The target was the core-binding (CB) domain of the tyrosine recombinase XerA from Pyrococcus horikoshii.

Target sequence: IVNSDILEEFATYLELEGKSKNTIRMYTYYLSKFFEEGYSPTARDALKFLAKLRKSGYSIRSLNLVIQALKSYFKFEG

Starting antibody Fv: VH: QVQLVQSGAEVKKPGASVKVSCKAFGYTDTPSEIHWVRQAPGQGLEWVGWIGNDPSNTRYAQKFQGRVTMTRDTSISTAYMELSRLRSDDTAVYYCARQEFDEDELPISWGQGTMVTVSS VL: DIQMTQSPSSVSASVGDRVTIACQASQYIYLNLNWYQQRPGKAPQLLIYAAENLESGVPSRFSGSGSGTDFTLTINSLQPEDFATYYCQQAGTSRWTFGGGTKLEIK

Folding the sequences together gives this model.
Amino acid sequence: IVNSDILEEFATYLELEGKSKNTIRMYTYYLSKFFEEGYSPTARDALKFLAKLRKSGYSIRSLNLVIQALKSYFKFEG
Amino acid sequence: QVQLVQSGAEVKKPGASVKVSCKAFGYTDTPSEIHWVRQAPGQGLEWVGWIGNDPSNTRYAQKFQGRVTMTRDTSISTAYMELSRLRSDDTAVYYCARQEFDEDELPISWGQGTMVTVSS
Amino acid sequence: DIQMTQSPSSVSASVGDRVTIACQASQYIYLNLNWYQQRPGKAPQLLIYAAENLESGVPSRFSGSGSGTDFTLTINSLQPEDFATYYCQQAGTSRWTFGGGTKLEIK
Repeated sequence: IVNSDILEEFATYLELEGKSKNTIRMYTYYLSKFFEEGYSPTARDALKFLAKLRKSGYSIRSLNLVIQALKSYFKFEG
Repeated sequence: QVQLVQSGAEVKKPGASVKVSCKAFGYTDTPSEIHWVRQAPGQGLEWVGWIGNDPSNTRYAQKFQGRVTMTRDTSISTAYMELSRLRSDDTAVYYCARQEFDEDELPISWGQGTMVTVSS
Repeated sequence: DIQMTQSPSSVSASVGDRVTIACQASQYIYLNLNWYQQRPGKAPQLLIYAAENLESGVPSRFSGSGSGTDFTLTINSLQPEDFATYYCQQAGTSRWTFGGGTKLEIK
């Protein structure tokens, strides 16, 4: 289940950090995908999600984007 | 830049199955999800499901669960949707759409559609 | 699933008019909203992606705006080829959902 309030708060957090519109769109997209696939915001589940994407053929650059999105989210949560 | 070409129109009787193909042409190295969307005559667009770049990853709309199977063969850049136990209300144009995941872009391409008519 | 509410369901307008179409998502999707144009008997054609970006080859009289849950498609100076049905689509999750459509008719 995707928490709409958390995604809005996260997007606001990213705006306050000066992230571009496209960065915020990509971060919120991948966070939504992460939660929709049933992962919890833990380091273990982040690694599972990244491994799944790697197996699916995601480029190194795309994986780095997702890594940054997840790291940013962890920082947002404290 | 990627073109999707779907198989030709099908006419089926109730209770039969249909398998629609969707072949990608052009630069297809980028990982993708293949979505299937249908449109009954005079109606809006209805999402059927998707299959991931890893073919073991599928997700179907609840309405189609148990009747639809999506597969793909990435070696020939082709995806398939099979719908079984057809009913007259399955008459629709079935579209494939390719969602790419290319660094900081999420491009979408659509096939031309495949008319499936179910009549007795 | 994220419900997409599109209004109006139909609009009658003249060449040269300005038309706006609204789309509301039941959940926050930031800018992950697309607009499609569909002419009779044709596949939907992507018009606007990420809420405000025109797809290549789309005339500048089309524009998109909005963020979060409320989005608008605007067509300035309507042309004869613009009489079609328009759909919004949320793509903020892999489970795509579409608005009910807006049929734009010439009067």

All structures and binding changes described here were predicted by computation, and none was measured.

## Variant 1

The first edits were H:E103A and L:Y30E (H: and L: mark the sequentially numbered heavy and light chains; target residues have no prefix). In the starting design, the first baseline, H:Glu103 formed a salt bridge with Arg61, and L:Tyr30 lay against Ile24 and Arg25.

The variant was expected to be a far weaker binder and was dropped. H:Ala103 touched Arg61 without the charge pairing, while L:Glu30 lost Arg25 and sat near Glu15. Trading aromatic packing for repulsion between two acids probably contributed.

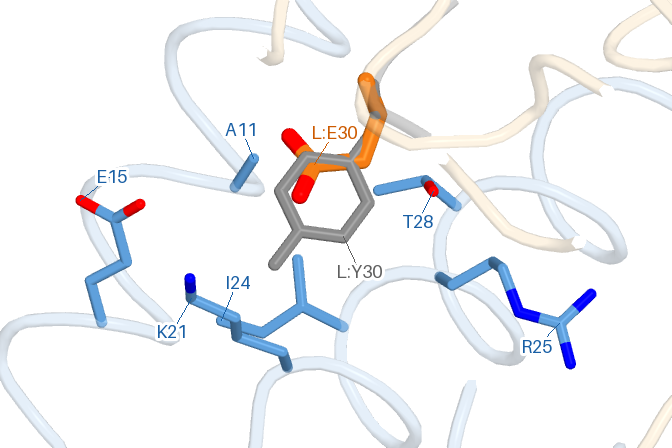
L:Y30E near Glu15, Ile24 and Arg25, with the old side chain gray, the new one orange and target residues blue. Dashes in these pictures mark polar contacts in a single prediction; a bond that most other predictions lack is treated as absent in the text.

## Variant 2

L:Y28Q was paired with L:T93V. L:Tyr28 had covered Ser4, Leu7, Glu8 and Ala11 on a target helix, whereas L:Thr93 only grazed Ser32 and Glu36.

A much weaker binder was expected, so the baseline stayed. The antibody adopted a different pose, with L:Gln28 making little contact and L:Val93 against Gly57 and Tyr58. The tyrosine ring may have helped fix the original orientation.

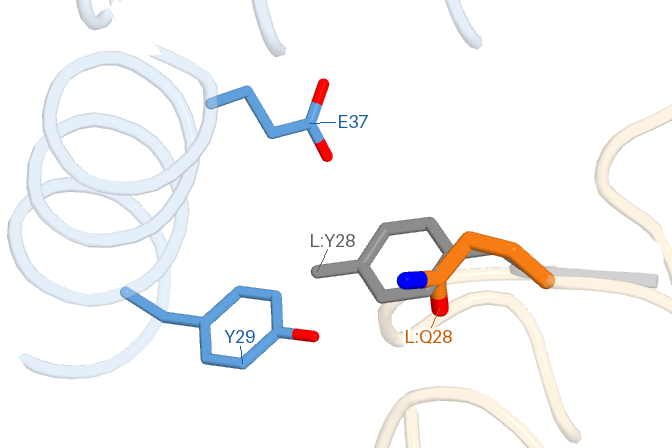
L:Y28Q with Tyr29 and Glu37, the old binder overlaid on the new pose.

## Variant 3

H:E103Y and H:L106Y put two rings into CDR-H3. The glutamate had paired with Arg61, and the leucine had rested on Met26 and Tyr29.

Predicted binding was about the same, and neither edit was kept. H:Tyr103 leaned on Arg61, while H:Tyr106 retained the leucine's partners and added a hydrogen bond to Tyr30. That gain may have offset the missing salt bridge, or both may have mattered little.

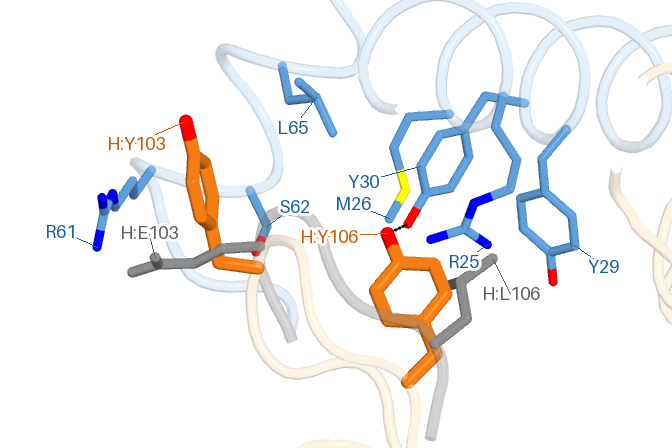
H:L106Y and H:E103Y with Met26, Tyr29, Tyr30 and Arg61.

## Variant 4

Next came L:N32H and L:T93S. L:Asn32 had pressed against Arg25, and L:Thr93 had brushed Ser32 and Glu36.

This design was expected to be a weaker binder and was set aside. L:His32 hydrogen-bonded to Thr28 and the backbones of Arg25 and Tyr29, and L:Ser93 to Glu36, but several heavy-chain packing contacts disappeared. The bulkier histidine may have shifted the fit, although the contacts gave no clear explanation.

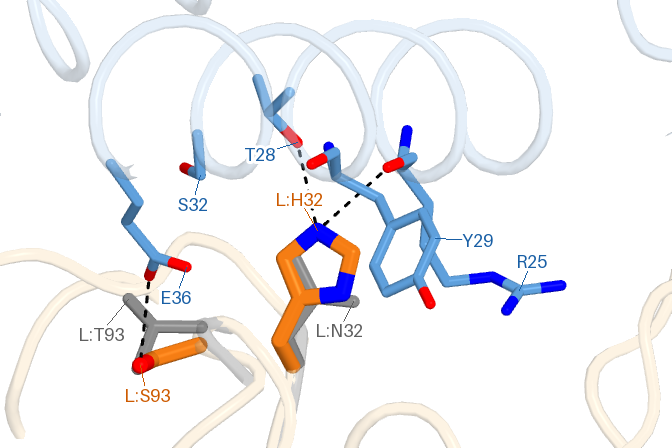
L:N32H and L:T93S with Arg25, Thr28, Tyr29 and Glu36.

## Variant 5

H:E33Y replaced the salt-bridge partner of Lys33, and H:N57D altered a residue just within reach of Lys52 and Ser56.

The pair left expected binding roughly unchanged and was not retained. H:Tyr33 hydrogen-bonded to Lys33 and Tyr58, H:Asp57 remained peripheral, and H:Asn53 lost its hold on Ser56. The gains and losses plausibly cancelled.

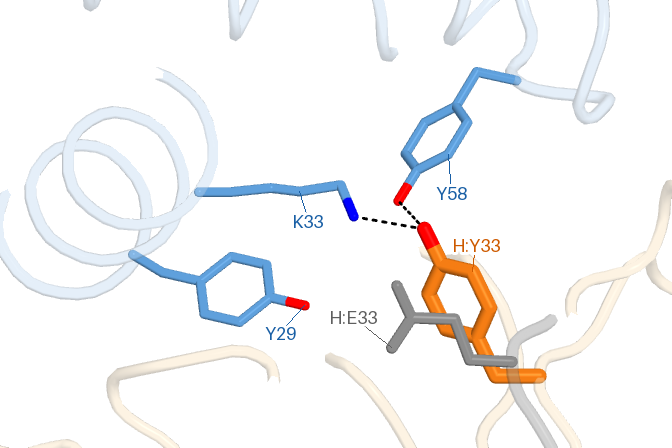
H:E33Y among Tyr29, Lys33 and Tyr58.

## Variant 6

This variant combined H:N53Q with L:Y28H. H:Asn53 had hydrogen-bonded to the Ser56 backbone, and L:Tyr28 had spanned the helix face from Ser4 to Ala11.

It was discarded, being expected to bind far more weakly than the baseline. H:Gln53 touched Ser56 without the hydrogen bond, and L:His28 kept only Glu8. Taken with variant 2, this suggested a need for the larger ring of L:Tyr28, though neither variant changed it alone.

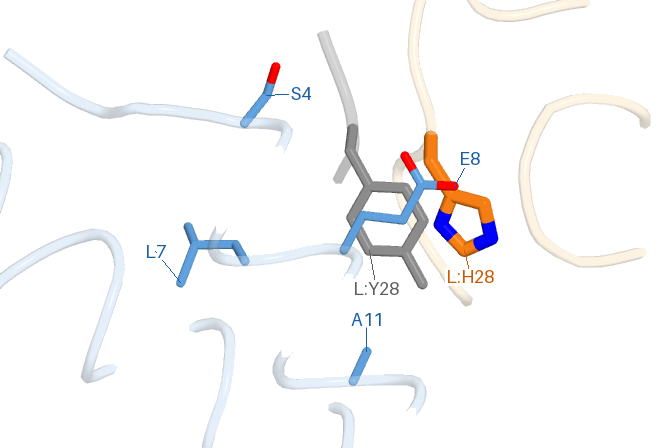
L:Y28H beside Ser4, Leu7, Glu8 and Ala11.

## Variant 7

The edits were H:N57W and H:F101Y. H:Asn57 had scarcely reached Lys52 and Ser56, while H:Phe101 had packed against Tyr29 and Tyr58.

The result was expected to be a stronger binder and became the baseline. H:Trp57 spread across Lys33, Glu37, Lys52, Leu53 and Ser56, with a hydrogen bond to Glu37. H:Tyr101 kept Tyr58 and hydrogen-bonded to Ser56. An indole can cover leucine and the hydrocarbon stems of lysines while donating a hydrogen bond, which probably suited this patch, but the two edits' effects could not be separated.

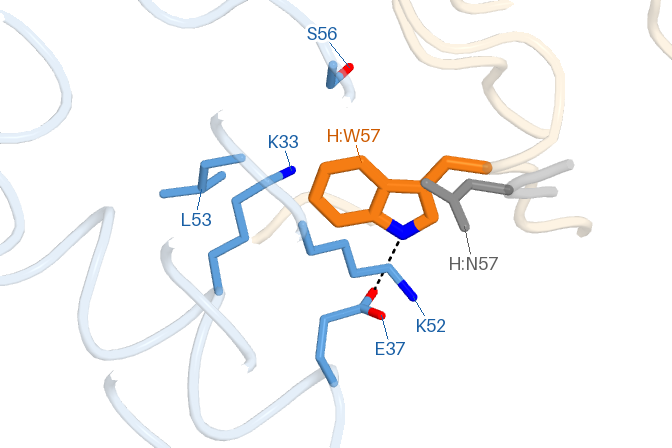
H:N57W with Lys33, Glu37, Lys52, Leu53 and Ser56.

## Variant 8

H:D102E lengthened a residue in marginal contact with Met26, Tyr30 and Ser62, and H:L106V shortened one seated on Met26 and Tyr29.

With no real change in expected binding, the baseline stood. H:Glu102 reached Tyr58, Ser59 and Arg61, whereas H:Val106 withdrew from both of the leucine's partners. One part of the loop seemed to gain what another gave up.

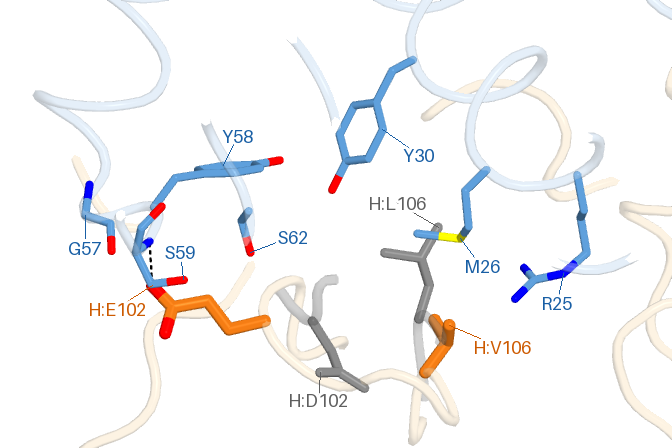
H:D102E and H:L106V with Arg25, Met26, Tyr58 and Ser59.

## Variant 9

H:E103M removed the acid paired with Arg61, and L:Y30W enlarged the ring lying on Ile24 and Arg25.

The variant was expected to be a comparable binder and was not adopted. H:Met103 only skimmed Met26, while L:Trp30 kept the tyrosine's partners and added Glu15 and Lys21. Since the H:Glu103 salt bridge again appeared dispensable, L:Y30E became the likelier cause of the decline in variant 1.

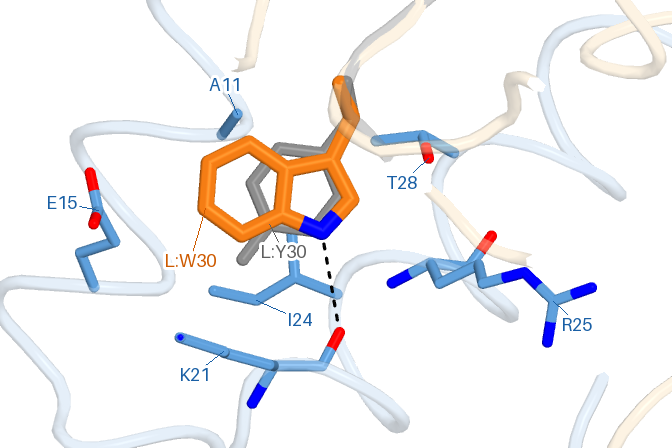
L:Y30W with Glu15, Lys21, Ile24 and Arg25.

## Variant 10

H:E33R, H:Y101S and L:A50Q came together. H:Glu33 had paired with Lys33, H:Tyr101 had contacted Ser56 and Tyr58, and L:Ala50 had sat against Arg25.

The prediction was for a far weaker binder, and all three edits were dropped. No reliable pose emerged, so the new contacts were unknown. Positive charge facing Lys33, lost packing on Tyr58 and crowding at Arg25 were all possible causes.

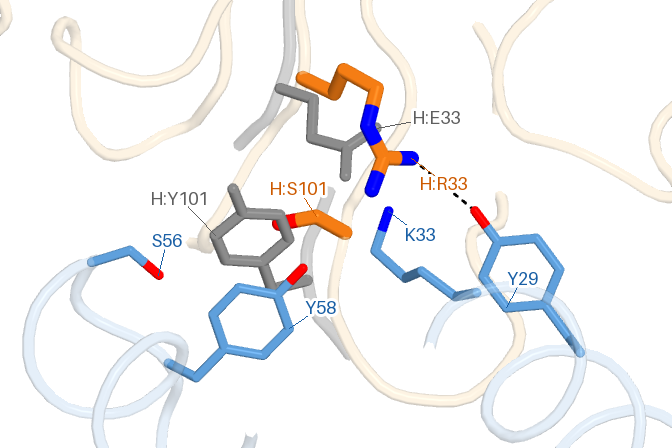
H:Y101S and H:E33R with Tyr29, Lys33, Ser56 and Tyr58.

## Variant 11

H:Y101M replaced the ring on Ser56 and Tyr58. It came with H:E105D and L:T93S, at residues that had made only glancing contact, the first with Arg25 and Met26 and the second with Ser32 and Glu36.

Expected to be a slightly stronger binder, this design became the baseline. H:Met101 packed against Tyr29 and Tyr58, and its backbone hydrogen-bonded to Tyr30. L:Ser93 bonded to Glu36, while H:Asp105 stayed marginal. A flexible nonpolar chain among aromatic rings may have helped, as may the hydroxyl facing an acid.

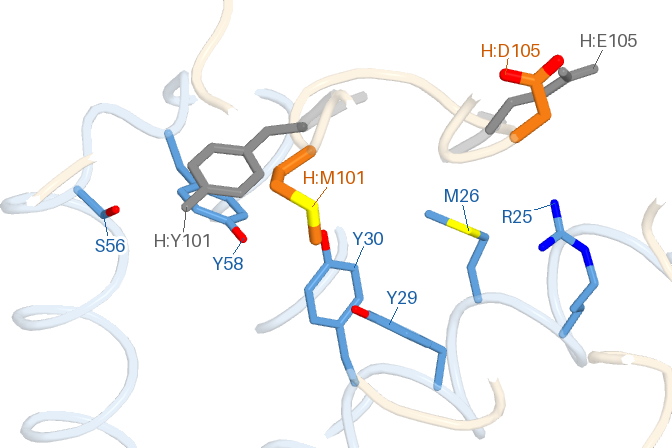
H:Y101M and H:E105D with Arg25, Tyr29, Tyr30 and Tyr58.

## Variant 12

H:P31Q and H:E103V followed. H:Pro31 had lain on Gly57 and Tyr58, and in this baseline H:Glu103 merely brushed Met26.

Expected binding hardly moved, and the edits were not carried forward. H:Gln31 hydrogen-bonded to Ser56 as H:Asn53 lost its own bonds there, and H:Val103 found no lasting partner. Ser56 had apparently just changed hands.

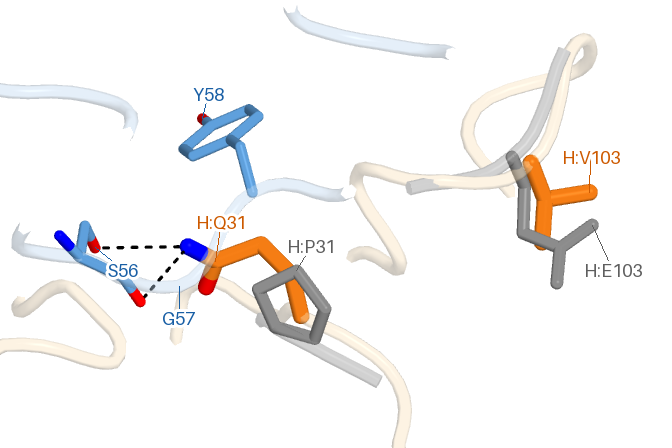
H:P31Q and H:E103V with Ser56, Gly57 and Tyr58.

## Variant 13

H:E33Y returned, this time with L:G92L. H:Glu33 had formed its salt bridge with Lys33, and L:Gly92 had made only faint contact with Thr28, Tyr29 and Ser32.

A slightly stronger binder was expected, and both edits entered the baseline. H:Tyr33 hydrogen-bonded to Lys33 and Tyr58. L:Leu92 nestled against Leu7, Thr28 and Ser32, with its backbone bonded to Ser32. The leucine probably filled space that glycine left empty. H:E33Y had brought no net gain in variant 5, but its partner edit and baseline differed there, so the credit remained uncertain.

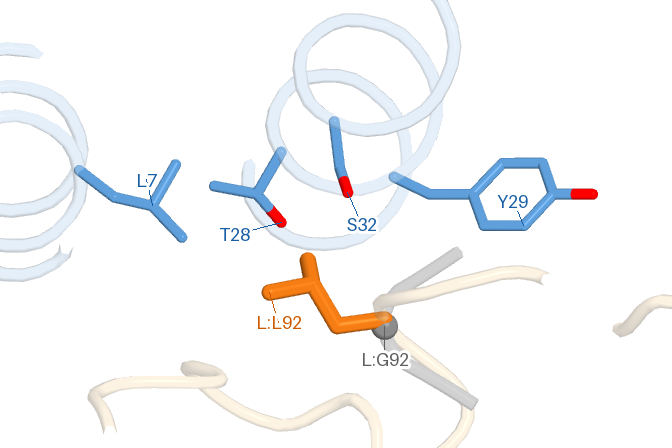
L:G92L with Leu7, Thr28, Tyr29 and Ser32.

## Variant 14

H:D29S and H:G52D changed two residues that had no consistent contact with the target.

The variant was expected to bind about as well as the baseline, which was retained. H:Ser29 stayed unengaged, and H:Asp52 hydrogen-bonded to Ser56. Elsewhere, H:Glu103 regained its salt bridge with Arg61 while H:Asp54 lost one with Lys55, possibly an even exchange.

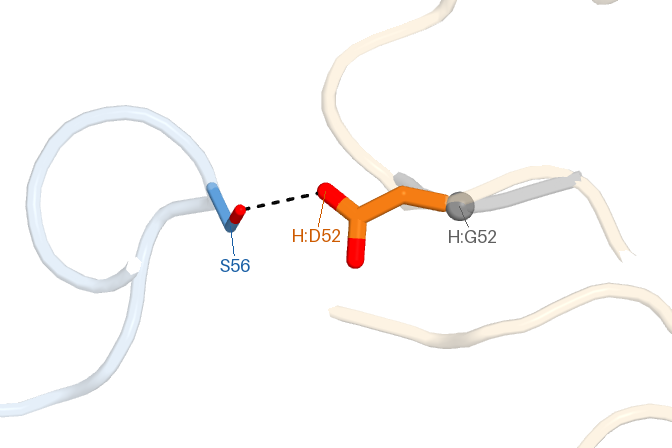
H:G52D beside Ser56.

## Variant 15

H:W57D removed the indole covering the patch around Glu37 and Lys52. H:D102T replaced an aspartate that by now touched Tyr58 and hydrogen-bonded to Ser59 and Ser62.

A binder of similar strength was expected, so neither edit was kept. H:Asp57 formed a salt bridge with Lys52 but lay near the negative Glu37, and H:Thr102 made little contact. The salt bridge may have compensated in part, but the contacts did not explain why so much loss was tolerated.

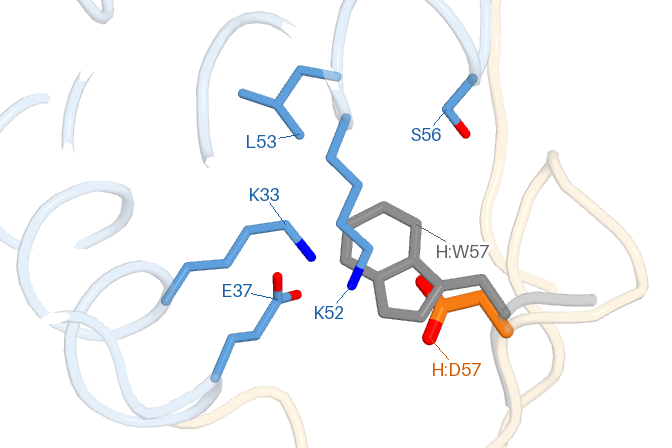
H:W57D with Lys33, Glu37, Lys52 and Leu53.

## Variant 16

L:L31D and L:S93K introduced two charges. L:Leu31 had packed against Lys21, and L:Ser93 had hydrogen-bonded to Glu36.

This variant was expected to be a much weaker binder and was abandoned. Its placement on the target was too uncertain to assign contacts. Each new charge was opposite to that of the old residue's partner, but the cost of stripping away water, or a poor fit, may have outweighed any attraction.

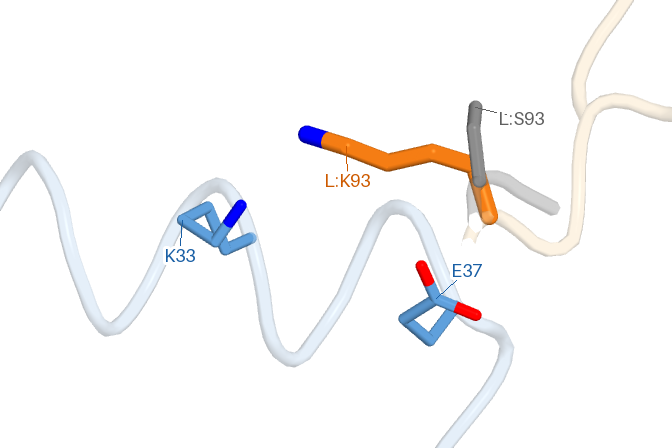
L:S93K with Lys33 and Glu37, the old binder overlaid on the new pose.

## Variant 17

H:W57D was tried with H:M101L. The tryptophan had covered Lys33, Glu37, Lys52, Leu53 and Ser56, and the methionine had rested on Tyr58.

Predicted binding stayed level, leaving the baseline in place. H:Asp57 again paired with Lys52, and H:Leu101 preserved the Tyr58 contact. Leucine seemed an adequate nonpolar substitute, and charge pairing may have stood in for the indole's packing.

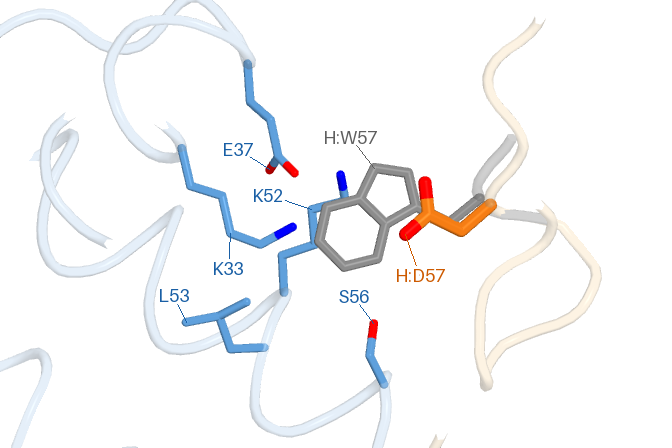
H:W57D among Glu37, Lys52, Leu53 and Ser56.

## Variant 18

H:P31G, H:G52D and H:W57D were combined. H:Pro31 had touched Gly57, H:Gly52 had no stable partner, and H:Trp57 had occupied its patch around Lys52.

The design was expected to be neither a stronger nor a weaker binder and was not taken up. H:Gly31 lost contact, while both new aspartates formed salt bridges with Lys52. These may have balanced the lost packing and the closeness of H:Asp57 to Glu37.

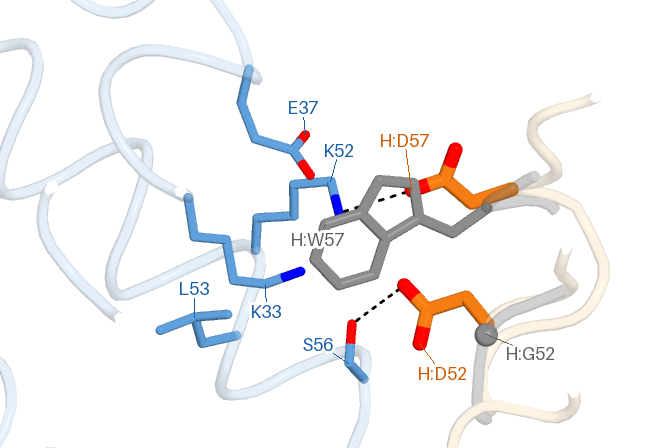
H:W57D and H:G52D with Glu37, Lys52 and Ser56.

## The final design

Variant 13 was the best overall and was expected to be a far stronger binder than the start. It carried H:E33Y, H:N57W, H:F101M, H:E105D, L:G92L and L:T93S.

Final sequence: VH: QVQLVQSGAEVKKPGASVKVSCKAFGYTDTPSYIHWVRQAPGQGLEWVGWIGNDPSWTRYAQKFQGRVTMTRDTSISTAYMELSRLRSDDTAVYYCARQEMDEDDLPISWGQGTMVTVSS VL: DIQMTQSPSSVSASVGDRVTIACQASQYIYLNLNWYQQRPGKAPQLLIYAAENLESGVPSRFSGSGSGTDFTLTINSLQPEDFATYYCQQALSSRWTFGGGTKLEIK

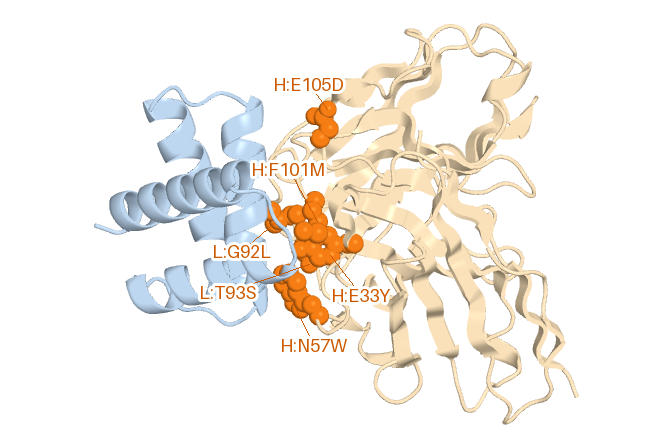
The final complex, with the target pale blue, the binder pale orange and side chains that differ from the start as orange spheres.

## What the target wanted

Because edits always came in groups, the preferences at single positions were inferences. On the light chain, the predictions favored large aromatic rings against the target's helices: L:Tyr28 over Leu7, Glu8 and Ala11, and L:Tyr30 or a tryptophan over Ile24 and Arg25. They also favored nonpolar packing by L:Leu31 on Lys21 and by L:Leu92 among Leu7, Thr28 and Ser32, with the small hydroxyl of L:Ser93 facing Glu36.

On the heavy chain, they favored a hydrogen-bonding partner for Lys33, such as H:Tyr33, and a nonpolar side chain on Tyr58, such as H:Met101 or leucine. H:Trp57 gave broad coverage, although an aspartate paired with Lys52 did about as well. H:Glu103 tolerated several replacements.

The predictions argued against shrinking L:Tyr28 or placing an acid near Glu15. They also disfavored the variant containing L:N32H, the charged pair L:L31D and L:S93K, and the combination of H:E33R, H:Y101S and L:A50Q. Extra hydrogen bonds and salt bridges often brought no predicted gain when other contacts were lost in exchange.